Interviewer: Which surface of the target does the binder cover?

Designer: A largely helical face of a putative pre-16S rRNA nuclease from a Candidatus Uhrbacteria bacterium, along with a neighbouring strand and loops. The binder, a 91-residue miniprotein, meets it with its first and third helices. Structures and outcomes alike come from computation, not measurement, and real binding may differ.

Interviewer: The target sequence is: MTLLGLDYGTKKIGLALAEGKLAVPLRVVRYETRRELREIIRTACDEHDARTIVVGIPRPLRGGASAQTKAAEEFVAWLRREISLPVVTEDERLTTAFAKRLMRDWKGKADDDAVAAALILQTYIERHAGRESRG

The starting binder, our first reference, is: HHSEEEEELEREMSATISRLFKIFSWIFSQAVKESDKEKLKDEIKAARKASQEFKEAKKAGKSAEELEKLFDNFMKALNDFFDAIKKAEAQ

Predicted complex (target, then binder):
């Protein structure tokens, strides 16, 4: 089963894939409209035969919600209306925030959002790993 | 003694180190040319050492401040590794 991981941003989106136990970064794509965003996601799902979409939800370190949290939740609600595949969420607290802060000093590291998406997806896999599909 | 919130944060730092190291190890093995791998081994060794230092400090019950510094050291080692990969790809 192939999973597509998303690190949502308002002007760009990071993509990652997992076909097994390891998530890998795919790419970062810039977009301007929700229509473009839908097509980016739909194309990636079709190209890689993804069956489930995992979206990271940024949360403050000590819980609660931020403006970024609300934006991501609104994105998920929208995506669930636009795409027929299952859309699940994964809270991203410490690690994505730290990675992005450290990488800010590097300005222009285009692949950092794809690594963030892979981290989101790897977190999801490890929290839901096990014997679920063995029946 | 660490608070419940500090214990959760420390578990998240440990899990993040493990997950990021797996992802970057994959990048090293799959995305880096064989001829460049010897040049990058010091960077991946530094990341592994930083990971081990965090694990040992957590097991020893070091303070949350010390663990955060070690986490930052790990992230810096990964940044150096990522920079080295990007530099190798540009050539």
């Amino acid at each position: 089963m192939t999973l597509l991981g998303l690190d949502y941003g308002t002007k760009k989106i990071g993509l990652a894939l997992a076909e097994g136990k390891l998530a890998v970064p795919l790419r970062v794509v810039r977009y301007e409209t929700r229509r473009e965003l839908r097509e980016i996601i739909r194309t990636a799902c079709d190209e890689h035969d993804a069956r489930t979409i995992v979206v990271g939800i940024p949360r403050p370190l000590r819980g609660g919600a931020s403006a970024q949290t609300k934006a991501a939740e609104e994105f998920v609600a929208w995506l669930r209306r636009e795409i027929s595949l299952p859309v699940v969420t994964e809270d991203e607290r410490l690690t994505t925030a730290f990675a992005k802060r450290l990488m800010r000093d590097w300005k222009g590291k285009a692949d950092d959002d794809a690594v963030a998406a892979a981290l989101i997806l790897q977190t999801y896999i490890e929290r839901h790993a096990g014997r679920e599909s063995r029946g | 003694h660490h608070s419940e919130e500090e214990e959760e944060l420390e578990r998240e730092m440990s899990a993040t180190i493990s997950r990021l190291f797996k992802i970057f190890s994959w990048i090293f093995s799959q995305a880096v040319k064989e001829s460049d791998k010897e040049k990058l081994k010091d960077e991946i060794k530094a990341a592994r050492k930083a990971s081990q230092e965090f694990k040992e400090a957590k097991k020893a019950g070091k303070s949350a401040e010390e663990l955060e510094k070690l986490f930052d050291n790990f992230m810096k080692a990964l940044n150096d590794f990522f920079d080295a990969i990007k530099k190798a790809e540009a050539q």

Assume tyrosine were introduced in place of the binder's Trp26, phenylalanine in place of Ile27 and lysine in place of Asp80. Is binding predicted to drop?

Designer: Yes, it is predicted to drop. Trp26 lies against the target's Leu22, Val24 and Pro25, and Ile27 also touches Pro25. The smaller tyrosine misses that proline and Phe27 finds no lasting partner, while position 80 has none either way. Uncovering Pro25 may be the cost.

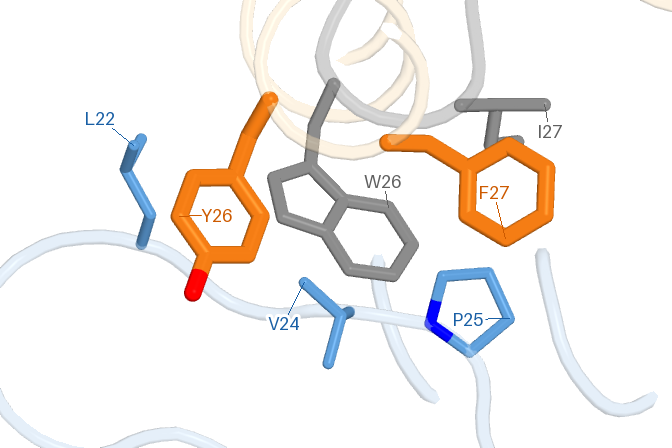
Tyrosine in place of Trp26 and phenylalanine in place of Ile27 near the target's Leu22, Val24 and Pro25, with old side chains gray, new ones orange and target residues blue. In every panel, a dashed line is a polar contact in that particular model; the text counts only contacts that most of the models share.

Interviewer: Predict how tryptophan in place of Glu5 and histidine in place of Arg19 affect complex formation.

Designer: It is predicted to be strongly disfavoured. Glu5 only grazes the target, but Arg19 lies along the target's Leu119 and Gln122, hydrogen-bonds to Thr123 and forms a salt bridge with Glu126. Histidine is shorter and mostly neutral, which makes it the likelier cause, though the variant has no reliable bound arrangement to inspect.

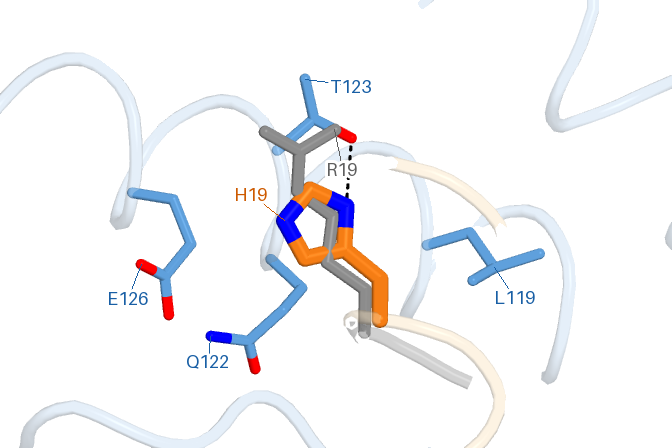
Histidine in place of Arg19, with the target's Leu119, Gln122, Thr123 and Glu126.

Interviewer: What happens to binding when the binder carries arginine in place of both Lys22 and Phe24?

Designer: It probably deteriorates. Arg22 keeps the lysine's salt bridge to the target's Glu126. Arg24, however, gives up the ring's contact with the target's Val115, a nonpolar spot that presumably suits a charged group poorly. The binder's Lys86 also loses its pairing with the target's Asp111.

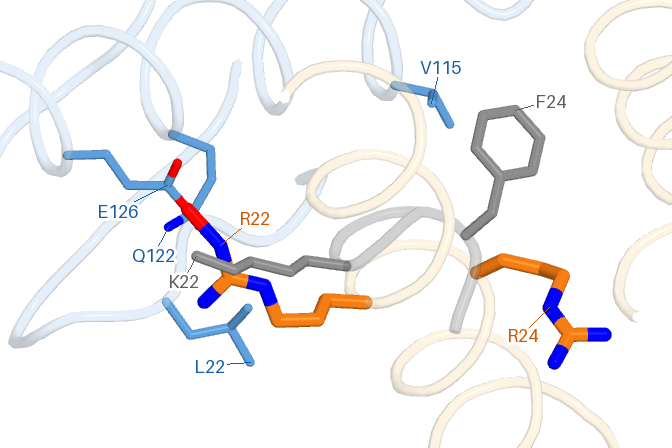
Arginine in place of Lys22 and Phe24, with the target's Leu22, Val115, Gln122 and Glu126.

Interviewer: Suppose we have asparagine in place of Ser3, glutamate in place of Lys58 and alanine in place of Glu89. Would predicted binding fall?

Designer: No, it is predicted to stay about level, and the reference stands. None of these positions holds onto the target before or after. Some third-helix contacts with the target's Trp106 and Asp111 disappear, apparently at little cost.

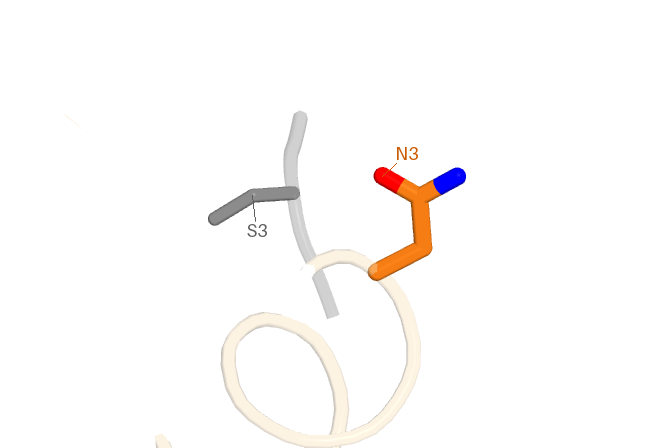
Asparagine in place of Ser3, with no target residue close enough to draw.

Interviewer: What do you predict for complex formation with isoleucine in place of Ser25 and methionine in place of Phe82?

Designer: It is predicted to be favoured, and this variant becomes the reference. Phe82 rests against the target's charged Asp111, whereas Met82 settles on the target's Trp106, a more natural partner for a flexible nonpolar chain. Position 25 makes no lasting target contact, but isoleucine could still contribute through the binder's own fold.

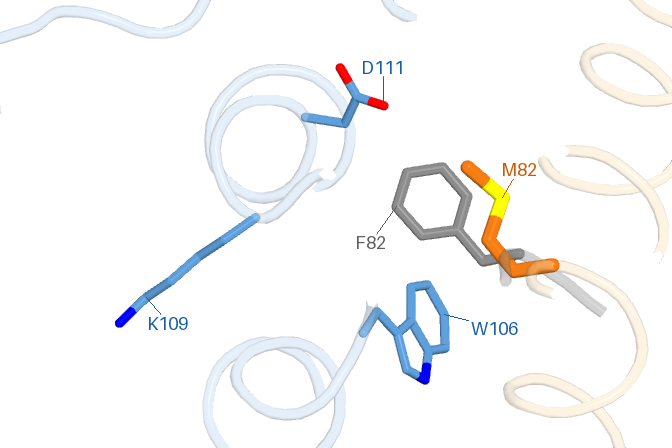
Methionine in place of Phe82, with the target's Trp106, Lys109 and Asp111.

Interviewer: How does binding respond to alanine in place of Glu12, arginine in place of Lys22 and isoleucine in place of Met82?

Designer: It probably deteriorates sharply. Yet Arg22 still pairs with the target's Glu126, Ile82 still touches Trp106, and Ala12 reaches the target's Leu94 where Glu12 has no stable partner in this reference. The contacts don't explain the loss.

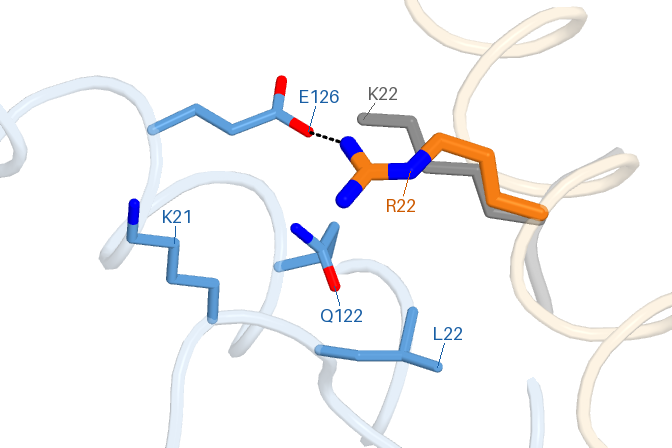
Arginine in place of Lys22, with the target's Lys21, Leu22, Gln122 and Glu126.

Interviewer: Assume glutamine in place of Leu9 and leucine in place of Ile23. Is binding predicted to drop?

Designer: Yes, the predicted drop is large. In the reference, Leu9 touches the target's Leu61, and Ile23 sits against its Ala118 and Leu119. One substitution makes a nonpolar contact polar and the other moves a side-chain branch. Either could disturb the fit, but no trustworthy placement emerges to tell them apart.

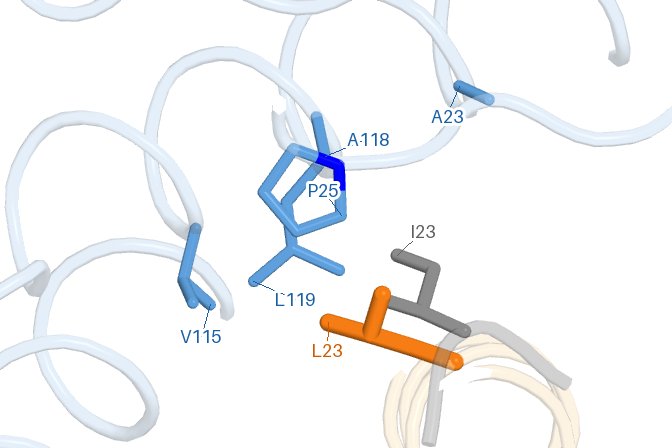
Leucine in place of Ile23, with the target's Pro25, Val115, Ala118 and Leu119.

Interviewer: Predict the effect on complex formation of tyrosine in place of Phe24 and alanine in place of Ser51.

Designer: It is predicted to be favoured, so both substitutions join the reference. Tyr24 keeps the aromatic contact with the target's Trp106 and Val115, while Ala51, away from the interface, may stabilise the second helix. The binder's Thr16 gains the target's Leu94, and Met82 leaves Trp106. Neither substitution can take the credit alone.

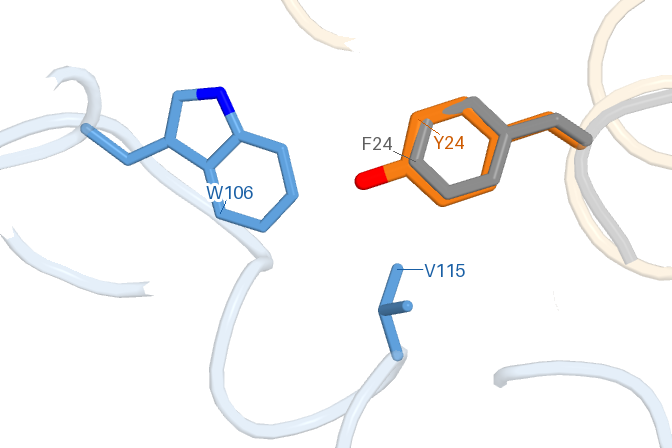
Tyrosine in place of Phe24, with the target's Trp106 and Val115.

Interviewer: What happens to binding with phenylalanine in place of Leu9 and tyrosine in place of Glu12?

Designer: It probably weakens. Leu9 now spans the target's Leu61 and Phe98, but Phe9 keeps only Phe98. Tyr12 retains the glutamate's contact with the target's Leu94 and forfeits its salt bridge to Arg127. The added bulk seems to bring nothing in return.

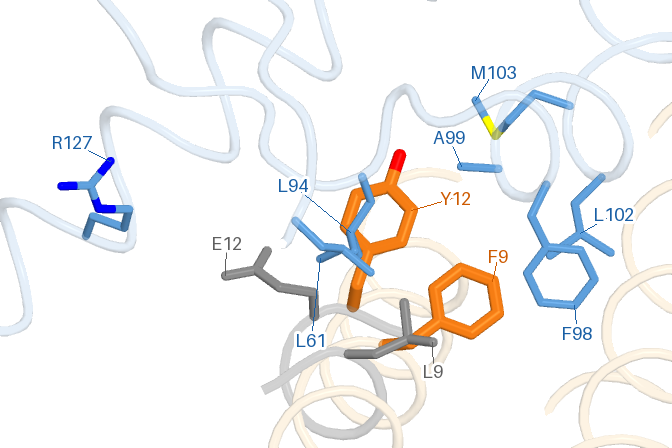
Phenylalanine in place of Leu9 and tyrosine in place of Glu12, with the target's Leu61, Leu94, Phe98 and Arg127.

Interviewer: Say methionine goes in place of Leu20 and leucine in place of Ile23. Is binding expected to decline?

Designer: Yes, it is expected to decline steeply. Met20 adds the target's Leu102 to its contact with Leu119, but Leu23 loses Ala118 while keeping Pro25 and Leu119. The whole binder shifts, and its Arg19 comes off Leu119. Both variants with Leu23 fare badly, suggesting that isoleucine's shape matters, although each carries another substitution.

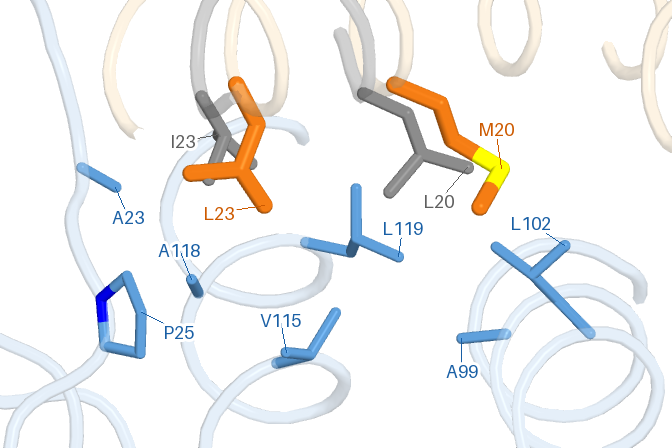
Leucine in place of Ile23 and methionine in place of Leu20, with the target's Pro25, Leu102, Ala118 and Leu119.

Interviewer: What is your prediction for the complex with isoleucine in place of Trp26, tyrosine in place of Ile27 and tryptophan in place of Lys86?

Designer: Its formation is predicted to be heavily disfavoured. Ile26 holds only the target's Leu22, giving up Val24 and Pro25, and Tyr27 loses Pro25 too. Trp86 leans on the target's Lys109 and Ala110, where lysine scarcely makes contact, and the binder moves. Again, an uncovered Pro25 accompanies a poorer result.

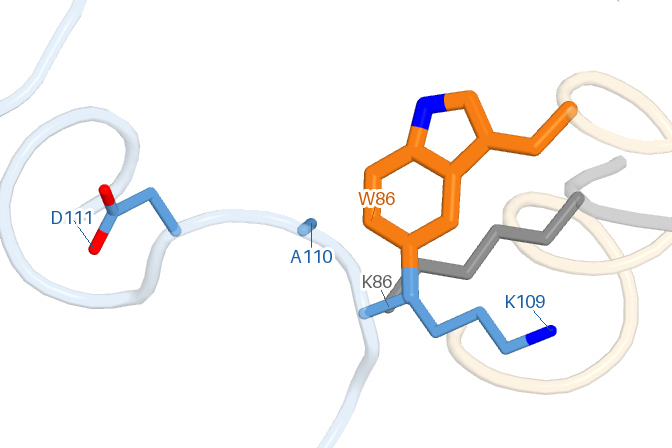
Tryptophan in place of Lys86, with the target's Lys109, Ala110 and Asp111.

Interviewer: What becomes of binding with alanine in place of Ser14, glutamate in place of Lys45 and glutamate in place of Ala88?

Designer: It probably improves, making this the new reference. None of these positions contacts the target steadily, so the effect is presumably indirect, perhaps through helix stability or overall charge. The binder's Thr16 and Ile17 gain the target's Phe98, and Leu20 gains Leu102. Meanwhile, contacts with the target's Leu61 and Arg93 are lost, as is the hydrogen bond to Thr123.

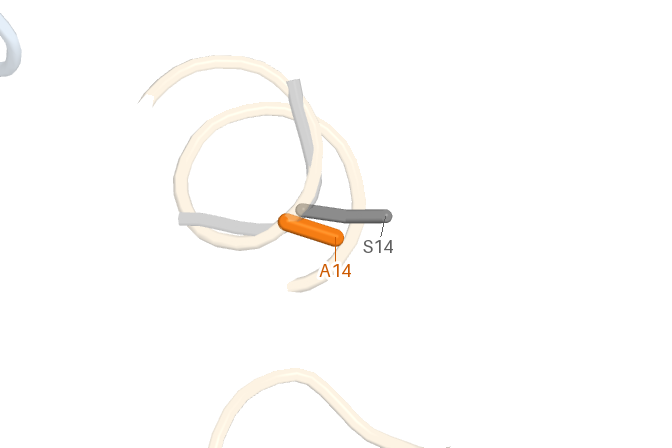
Alanine in place of Ser14, with no target residue near enough to show.

Interviewer: Assume methionine in place of both Ile17 and Glu68. Does predicted binding drop?

Designer: No, it is predicted to remain about level, so the reference is unchanged. Met17 covers the target's Phe98 and Leu102 as isoleucine does. Met68 trades a salt bridge with the target's Arg101 and contact with Leu102 for contact with Phe98, possibly an even exchange.

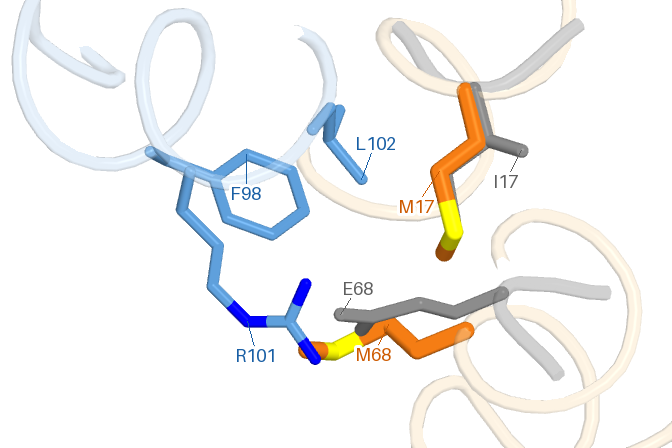
Methionine in place of Glu68 and Ile17, with the target's Phe98, Arg101 and Leu102.

Interviewer: Predict complex formation with phenylalanine in place of Met13 and threonine in place of Arg19.

Designer: It is predicted to be strongly disfavoured, with no dependable docking arrangement. Met13 fits against the target's Leu94 and Phe98, where a rigid ring might crowd. Threonine lacks arginine's charge and reach toward the target's Glu126. This echoes the histidine variant, though neither changes position 19 alone.

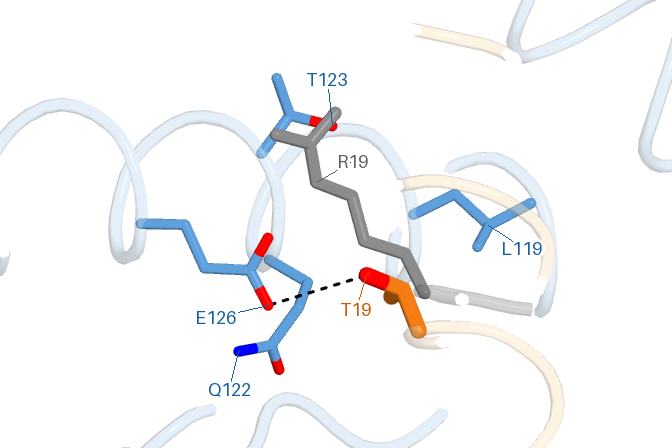
Threonine in place of Arg19, with the target's Leu119, Gln122, Thr123 and Glu126.

Interviewer: How does binding fare with isoleucine in place of Met13 and valine in place of Tyr24?

Designer: It probably deteriorates. Ile13 preserves the contacts with the target's Leu94 and Phe98. Tyr24 now spans the target's Met103, Trp106 and Val115, but valine reaches only Met103, and the binder's Arg19 and Leu20 slip off Leu119. Being nonpolar seems insufficient at position 24 without the ring's size.

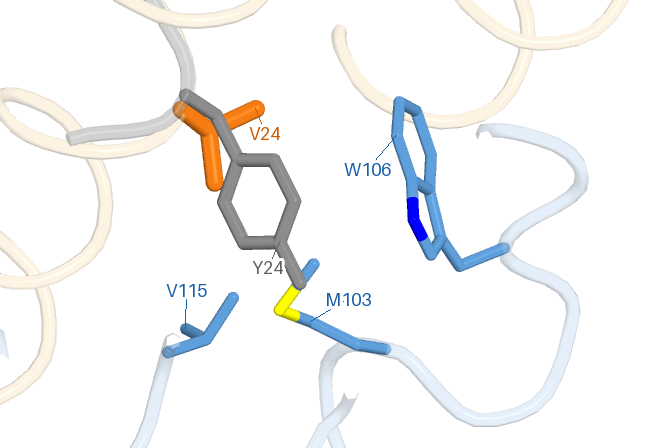
Valine in place of Tyr24, with the target's Met103, Trp106 and Val115.

Interviewer: Suppose asparagine stands in place of Tyr24 and arginine in place of Glu68. Is binding predicted to fall?

Designer: Yes, it is predicted to fall. Small, polar Asn24 just brushes the target's Met103 and abandons Trp106 and Val115. Arg68 stays on the target's Leu102, but as a positive residue it cannot keep the salt bridge with Arg101. Both changes could contribute.

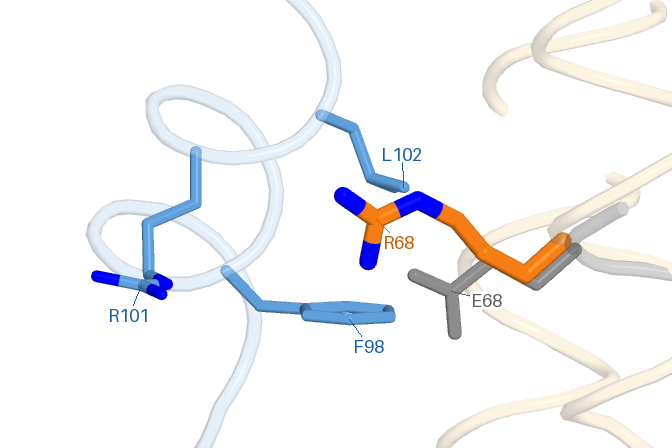
Arginine in place of Glu68, with the target's Phe98, Arg101 and Leu102.

Interviewer: Which design comes out best overall?

Designer: The last reference, which carries Ala14, Tyr24, Ile25, Glu45, Ala51, Met82 and Glu88. It has a confidently modelled interface and is predicted to bind far better than the start. Its sequence is: HHSEEEEELEREMAATISRLFKIYIWIFSQAVKESDKEKLKDEIEAARKAAQEFKEAKKAGKSAEELEKLFDNFMKALNDFMDAIKKEEAQ

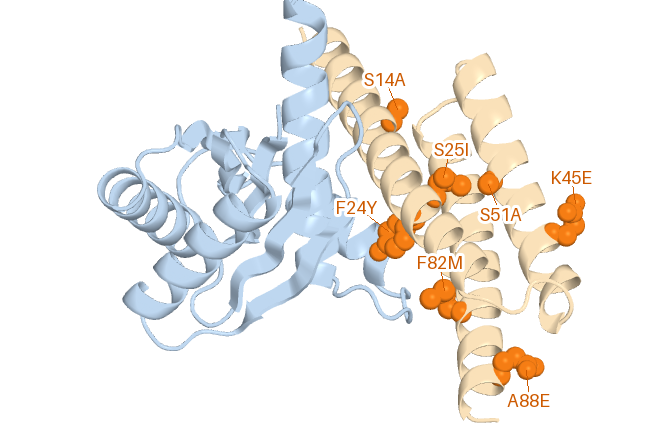
The final complex, with the target pale blue, the binder pale orange and side chains that differ from the start as orange spheres.

Interviewer: What does this target want from a binder?

Designer: The predictions favour a first helix with a well-fitted nonpolar face. The binder's Met13, Ile17 and Leu20 cover the patch around the target's Phe98 and Leu102, with some tolerance for methionine at 17. Position 23 appears to want isoleucine against Ala118 and Leu119, and position 24 an aromatic ring across Met103, Trp106 and Val115. The binder's Trp26 and Ile27 cover the target's Pro25, while third-helix residues, including Met82, gather around Trp106.

Alongside that face, the predictions favour the binder's Arg19 and Lys22 opposite the target's Glu126, and Glu12 opposite Arg127. The pairing of the binder's Glu68 with Arg101 looks more negotiable. Since substitutions come in groups, these preferences are inferences. On that footing, avoid shortening Arg19, putting leucine at 23, using a small or charged side chain at 24, or uncovering the target's Pro25.